Side-chain changes in a nanobody designed against a MarR family regulator

The target is a MarR family winged helix-turn-helix transcriptional regulator from Micrococcales.

Target sequence: MPAPDVPVQLQLDNQLCFALYRASRAVIRSYGPVLDELGITYVQYLALLVLWQDAPLAVGAVGARLHLETSTLTPLLKRMEESGLVTRTRDPQDERRVLIDLTPQGWAMQDQARGVPEQVYSCFGLAPDEARRLHLTLTELADTLEGVTGAEDRPSAR

Starting nanobody, numbered sequentially along the chain: QVQLVESGGGLVQPGGSLRLSCAASGFTFKYYFMSWVRQAPGEGFEWVSSISAVGKTRDGDSAKGRFTTSRDDAKNTLYLQMSNLQPEDTGVYYCATEAIYGVKSDEVSWGQGTQVTVSS

Modelled complex:
Amino acid sequence: MPAPDVPVQLQLDNQLCFALYRASRAVIRSYGPVLDELGITYVQYLALLVLWQDAPLAVGAVGARLHLETSTLTPLLKRMEESGLVTRTRDPQDERRVLIDLTPQGWAMQDQARGVPEQVYSCFGLAPDEARRLHLTLTELADTLEGVTGAEDRPSAR
Amino acid sequence: QVQLVESGGGLVQPGGSLRLSCAASGFTFKYYFMSWVRQAPGEGFEWVSSISAVGKTRDGDSAKGRFTTSRDDAKNTLYLQMSNLQPEDTGVYYCATEAIYGVKSDEVSWGQGTQVTVSS
């Protein structure tokens, strides 16, 4: 409940950005029970989604797909290697690059993960059209903000 | 194979009640958004109601105040409790699943329907 003299635009319940932040955390937490059974974290799951499509990949290419920096990915991928899900090998064509590939255990995880989206999305209570529209809106928002990185002119000043 | 089998239709007098059931198999029922759709004689399909996997219902205009949608995930069964039925409620009632967004691009699966007839 806002204090009587707080401007409407400074009240928490009117903050679009807080709604996004809160929803993002809630979504990631909803993966917890499902992914714990697989022994992986949410970000490891995202990395696997990329690798199942396109492995082997350089670390930088994984980062481009996930919109994550190499400094964030390196400890993540090292932990995945320690868990037996991926291999990290020096690229024979360019020794400065590290290639990430799936192990047989990493590939087998794909079959175990087939039910993850079904189980998680069912908890959202959204109709398919609502989920589709939300996905498109969030993607457009992210693309817009990433396209203006490094500029001070921001649509969000509205 | 997804299979949806509706039952519980029949002939009732105006003001009467019916409970429709839809037995589901071939998929993990508890994860799916489920709907009731009807088709009156000589007309197109009309959305009646829907229920999410978490039990949140949405009702079409024709259903408000008279029909209650529920589900029993242990029995893989969708229900439509209809009350105060009127002749305009006559039609074939279908149970449908909706694809979960992003899981499968398949269209809605439908049952064979059950006939509801409301007449004196």
């Amino acid at each position: 409940m806002p204090a009587p003299d707080v401007p409407v635009q400074l009240q928490l319940d009117n903050q679009l950005c807080f709604a996004l932040y809160r929803a993002s955390r809630a979504v990631i937490r909803s993966y917890g029970p499902v992914l714990d059974e697989l022994g992986i974290t949410y970000v490891q799951y995202l990395a696997l989604l990329v690798l199942w499509q396109d492995a082997p990949l350089a670390v930088g290419a994984v980062g481009a797909r996930l919109h994550l920096e190499t400094s964030t990915l390196t400890p993540l991928l090292k932990r995945m290697e320690e868990s037996g899900l991926v291999t990290r090998t020096r690229d024979p064509q360019d020794e400065r690059r590290v290639l990430i590939d799936l192990t047989p255990q990493g590939w087998a995880m794909q079959d175990q993960a087939r039910g993850v989206p079904e189980q998680v999305y069912s908890c959202f209570g959204l109709a398919p059209d609502e989920a589709r529209r939300l996905h498109l809106t969030l993607t457009e928002l992210a693309d817009t903000l990433e396209g203006v990185t490094g500029a001070e002119d921001r649509p969000s000043a509205r | 194979q997804v299979q949806l089998v509706e039952s519980g239709g029949g002939l009732v007098q105006p003001g009467g009640s019916l409970r429709l059931s839809c037995a589901a198999s071939g998929f993990t029922f508890k994860y799916y958004f489920m709907s009731w759709v009807r088709q009156a004689p000589g007309e197109g399909f009309e959305w009646v109601s829907s229920i999410s996997a978490v039990g949140k219902t949405r009702d079409g205009d024709s259903a408000k105040g008279r029909f209650t949608t529920s589900r029993d995930d242990a029995k893989n069964t969708l229900y439509l409790q209809m009350s105060n039925l009127q002749p305009e409620d006559t039609g074939v009632y279908y149970c449908a699943t909706e694809a979960i967004y992003g899981v499968k691009s398949d269209e809605v699966s439908w049952g064979q329907g059950t006939q509801v007839t409301v007449s004196s």

All structures and binding effects here are model predictions, and experiments might show something different.

Once F33->I is introduced in CDR1, the predicted interaction with the target weakens relative to the starting design, our first baseline. The binder's F33 lies against the target's L126, A127 and P128, where a loop enters a helix. The mutant cannot be placed reliably on the target. Isoleucine is also hydrophobic, but its branched shape probably covers this stretch less well than a flat ring.

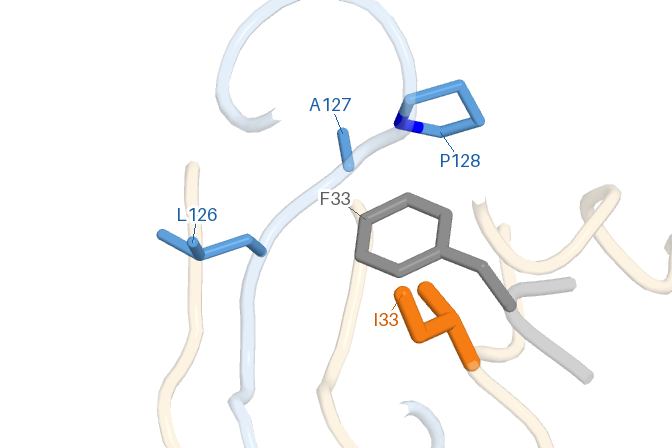
F33->I beside target L126, A127 and P128, with the old side chain gray, the new one orange and target residues blue. Only one of the repeated predictions is pictured each time, with dashes for its possible hydrogen bonds; only those that persist from model to model count as bonds in the text.

Carrying Y31->R in CDR1, the binder is impaired in predicted binding. Y31 rests on the target's helical E118, Q119 and S122, and the mutant has no dependable bound arrangement. Arginine could in principle pair with E118, but that possibility apparently does not make up for the lost ring.

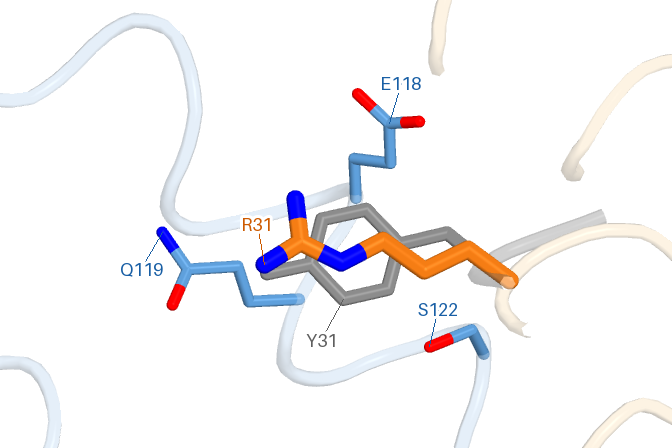
Y31->R near target E118, Q119 and S122.

For Y32->F in CDR1 with A53->S in CDR2, the predicted outcome is a loss of affinity. The binder's Y32 only grazes target E118, while A53 sits against target S122. One substitution removes a hydroxyl and the other adds one at a packed site. With the mutant's placement uncertain, we cannot separate their effects.

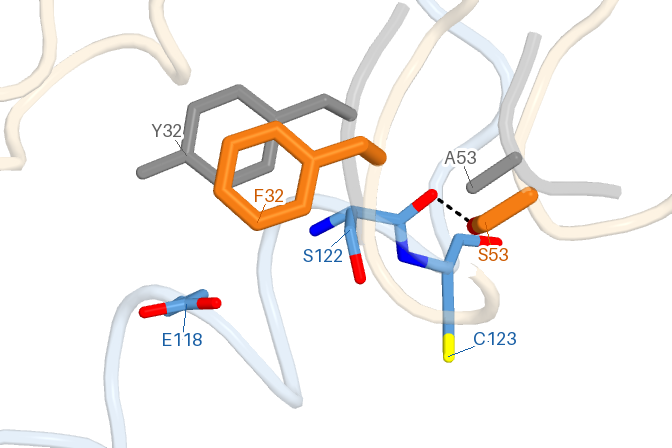
Y32->F and A53->S near target E118, S122 and C123.

With Y31->R and F33->L included, the binder is expected to underperform the baseline. This removes the rings covering both the target's E118, Q119 and S122 and its L126 to P128 stretch, and no convincing complex emerges. Since Y31->R is already unfavorable alone, we learn little about leucine.

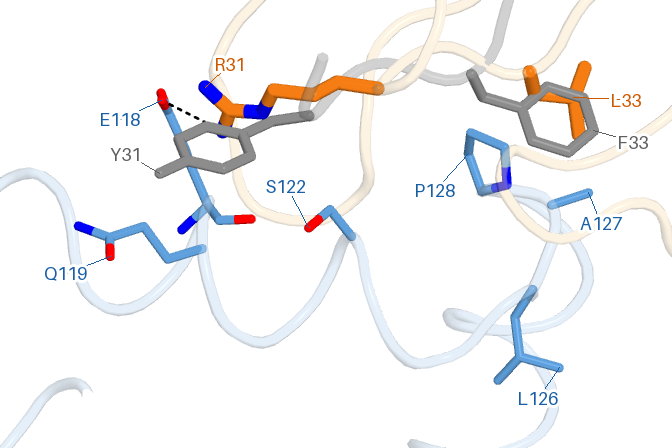
Y31->R and F33->L with target E118, Q119, S122 and L126 to P128.

The Y32->R mutant is predicted to bind more strongly than the baseline. Where tyrosine hardly reached target E118, arginine forms a salt bridge with it, plausibly putting an underused position to work.

CDR3 adjusts too. Its E98 gains a salt bridge to target R132, I100 trades target E118 for P128, and the V103 backbone hydrogen-bonds to target H135. The binder's Y101 loses its packing against target A131 and R132. Y32->R is carried forward in the new baseline.

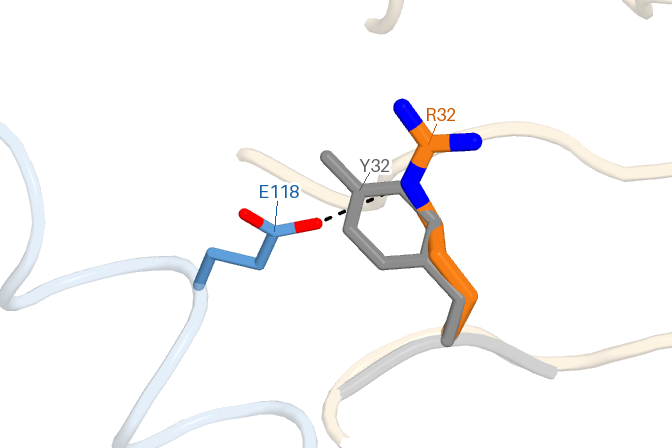
Y32->R beside target E118.

Once Y31->S is introduced, the nanobody becomes a much weaker binder in the model. In this baseline, Y31 covers target E118, Q119 and S122 and also hydrogen-bonds to Q119. The mutant finds no reliable position. Serine retains a hydroxyl, but probably lacks the reach and surface to stand in for tyrosine.

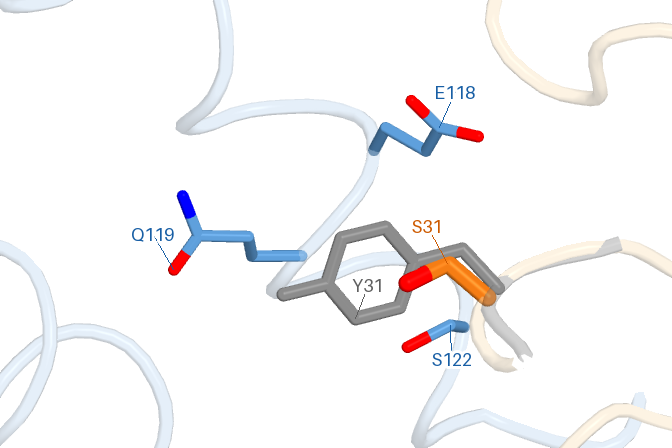
Y31->S near target E118, Q119 and S122.

Once F33->L and the CDR3 substitution S105->G are introduced, the computed interaction weakens sharply. The binder gives up the ring on target L126 to P128 and the serine that hydrogen-bonds to target R132, and its placement becomes uncertain. The earlier isoleucine result makes position 33 a suspect, though glycine could also loosen CDR3.

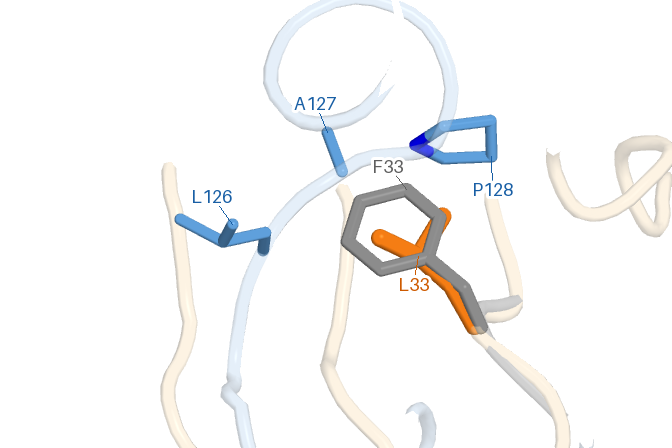
F33->L, with the mutant laid onto the earlier design's pose, near target L126, A127 and P128.

Carrying Y31->N and F33->E, the binder is severely impaired in predicted binding. No trustworthy complex is obtained. Asparagine offers the target helix less surface than tyrosine, and glutamate brings a charge to the largely nonpolar L126 to P128 stretch. Either could contribute.

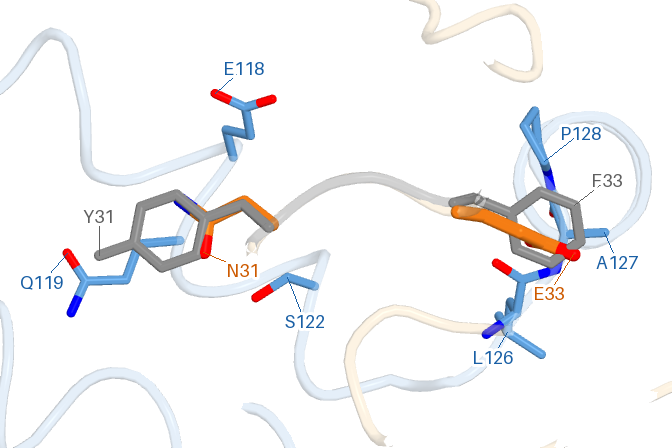
Y31->N and F33->E, with the mutant laid onto the earlier design's pose, near target E118, Q119, S122 and L126 to P128.

For R58->W in CDR2, the prediction is little change in affinity. Arginine hydrogen-bonds to the backbone of target G125 and forms a salt bridge with target E130. Tryptophan instead lies along the target loop at G125, L126 and A127, while the binder's F33 loses contact with L126 and its S52 with G125. New packing seems roughly to offset the losses. The baseline keeps R58.

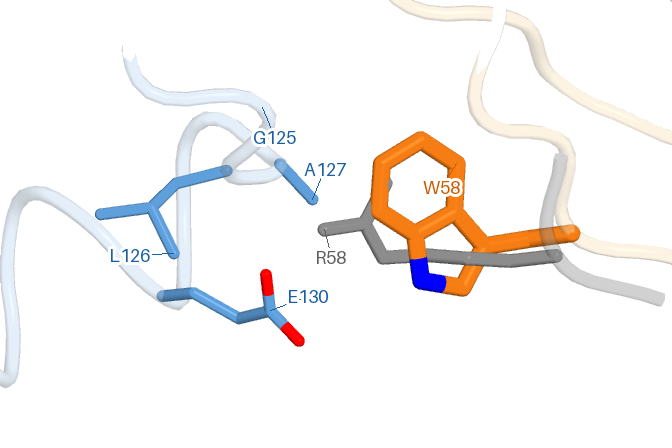
R58->W with target G125, L126, A127 and E130.

With F33->Y and A53->I included, the binder is expected to fall far below the baseline, and its position on the target is unresolved. Tyrosine preserves the ring facing target L126 to P128 but adds a hydroxyl, and isoleucine adds bulk where alanine meets target S122. Crowding is plausible at either site, but neither substitution is tested alone.

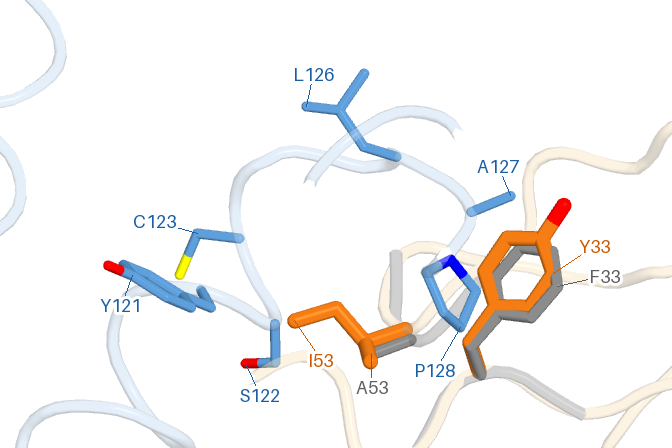
F33->Y and A53->I, with the mutant laid onto the earlier design's pose, near target Y121 to C123 and L126 to P128.

The mutant with K56->Q in CDR2 and V103->P in CDR3 is predicted to bind about as strongly as the baseline. Binder position 56 only brushes target G125 with either residue. V103 packs against target H135 and hydrogen-bonds to it through the backbone. Proline lacks that bond but touches both H135 and L136, perhaps an even exchange. Neither substitution is kept.

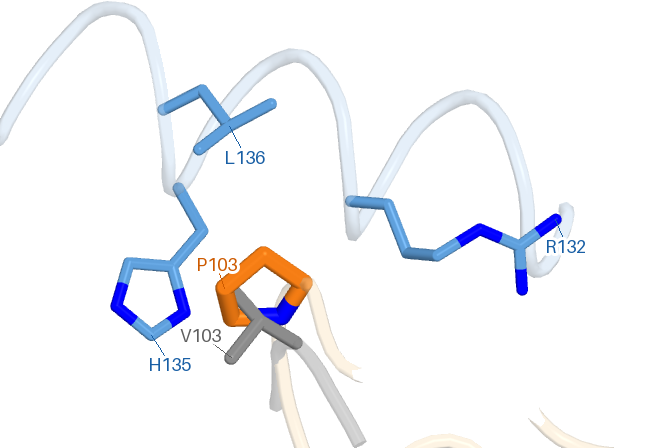
V103->P near target R132, H135 and L136.

Once G102->D is introduced in CDR3, the binder is neither appreciably tighter nor weaker in the model. Glycine skims target Y121, R132 and H135, and aspartate skims only R132, forming no salt bridge. The binder's I100 gains contact with target L126 and its Y101 with target E118 and Y121, while V103 loses its hydrogen bond to H135. The loop seems to rearrange without net benefit, so G102 stays.

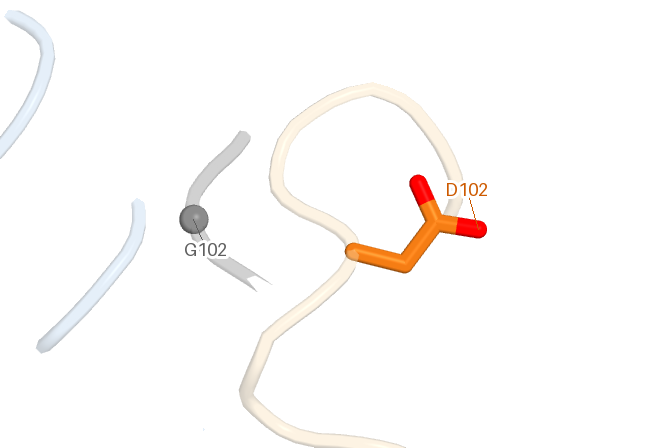
G102->D, with the old binder laid onto the new pose and no target residue close enough to be drawn.

Once Y101->G is introduced in CDR3, the predicted interaction persists almost unaltered. In this baseline, Y101 has only marginal contact with target Y121, as does glycine. The binder's V103 also loses its packing and hydrogen bond with target H135. Neither the ring nor those contacts appear essential here, and the baseline stands.

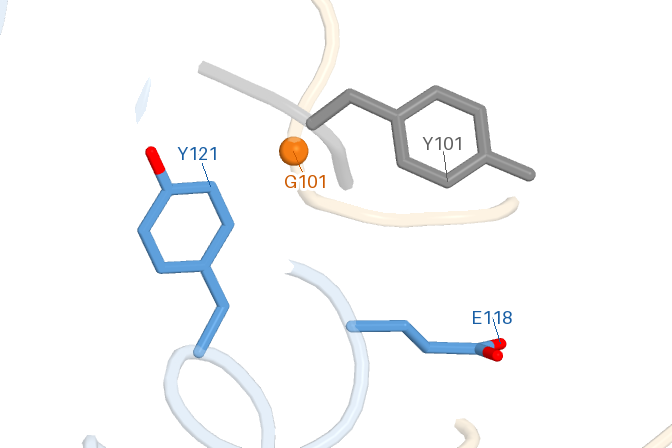
Y101->G near target E118 and Y121.

Carrying A99->S and S105->P, both in CDR3, the binder is improved in predicted binding. Position 99 shifts from a faint contact with target E118 to a faint one with target R132. Position 105 loses its hydrogen bond to R132 and makes no lasting target contact. Meanwhile, the binder's Y101 settles against target P117 and Y121, and V103 leaves target H135.

The substituted residues' own contacts do not explain the gain. A change in loop shape or stiffness might, but neither substitution can be credited alone. Both enter the baseline.

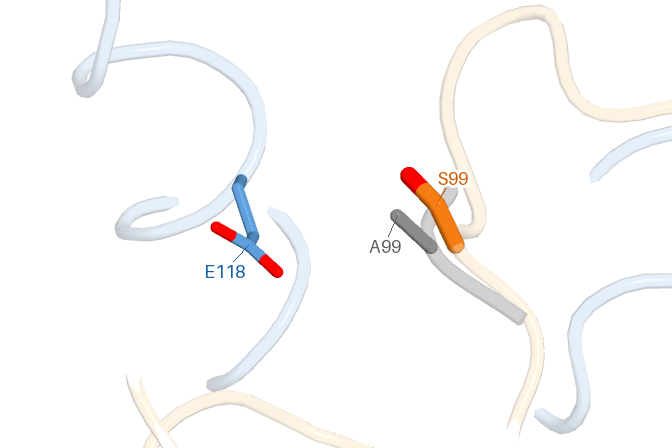
A99->S near target E118.

For Y31->K with Y101->H, the predicted outcome is a large loss of affinity. Lysine retains tyrosine's contacts with target E118, Q119 and S122, including the hydrogen bond to Q119. Histidine touches E118 instead of target P117 and Y121. The binder's R58, V103 and P105 even gain contacts with target A127, H135 and R132, respectively.

These contacts hardly account for so large a drop. Earlier results at position 31 suggest that its ring matters, but the change at 101 may share responsibility. The baseline is retained.

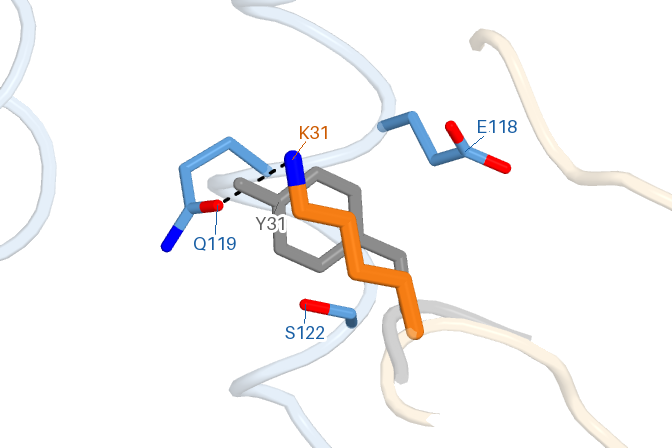
Y31->K beside target E118, Q119 and S122.

With V103->E included in CDR3, the binder is expected to outbind the baseline. Valine by now only brushes target R132, whereas glutamate forms a salt bridge with the target's helical R114. The gain probably comes from giving a lightly engaged position a complementary charge, and the substitution is kept.

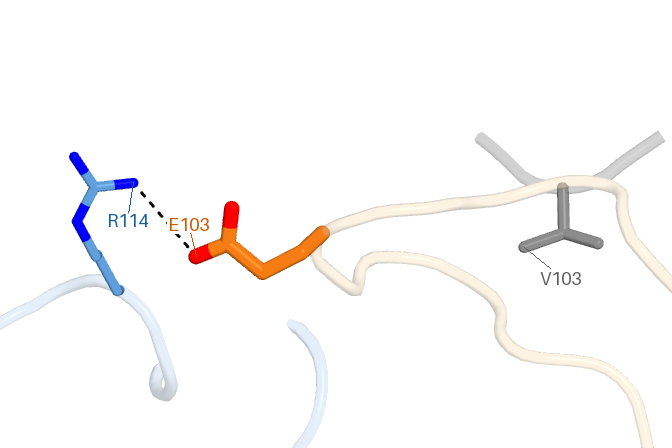
V103->E beside target R114, with the old binder laid onto the new pose.

This mutant is the best design overall, combining Y32->R, A99->S, V103->E and S105->P. It is predicted to bind far better than the starting nanobody, although its modelled interface is only moderately certain.

Final sequence: QVQLVESGGGLVQPGGSLRLSCAASGFTFKYRFMSWVRQAPGEGFEWVSSISAVGKTRDGDSAKGRFTTSRDDAKNTLYLQMSNLQPEDTGVYYCATESIYGEKPDEVSWGQGTQVTVSS

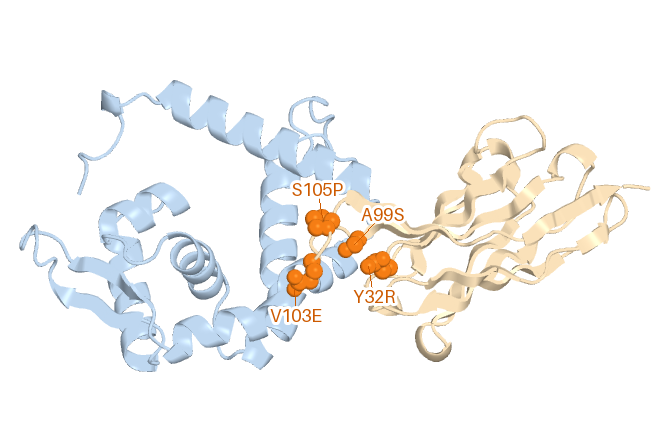
The final complex, with the target pale blue, the binder pale orange and side chains that differ from the start as orange spheres.

Against this target, the predictions favor aromatic packing supported by matched charges. Keep the binder's Y31 on target E118, Q119 and S122, and its F33 on target L126 to P128. Every mutant that replaces either fares worse, although only arginine and serine at 31 and isoleucine at 33 are tested alone. In CDR2, S52, A53 and V54 meet target G125, S122 and C123. A small residue is the cautious choice at 53, while 58 accommodates either arginine or tryptophan.

For charge pairing, the predictions favor binder R32 opposite target E118 and binder E103 opposite target R114. The binder's E98 and D106 also pair with target R132, though E98 lies near the like-charged D129. Keep S99 and P105 together, in a loop that places I100 against target Y121, P128 and R132, and Y101 against target P117 and Y121. Avoid sacrificing the rings at 31 and 33, and do not expect a charge to help merely because an opposite one lies nearby.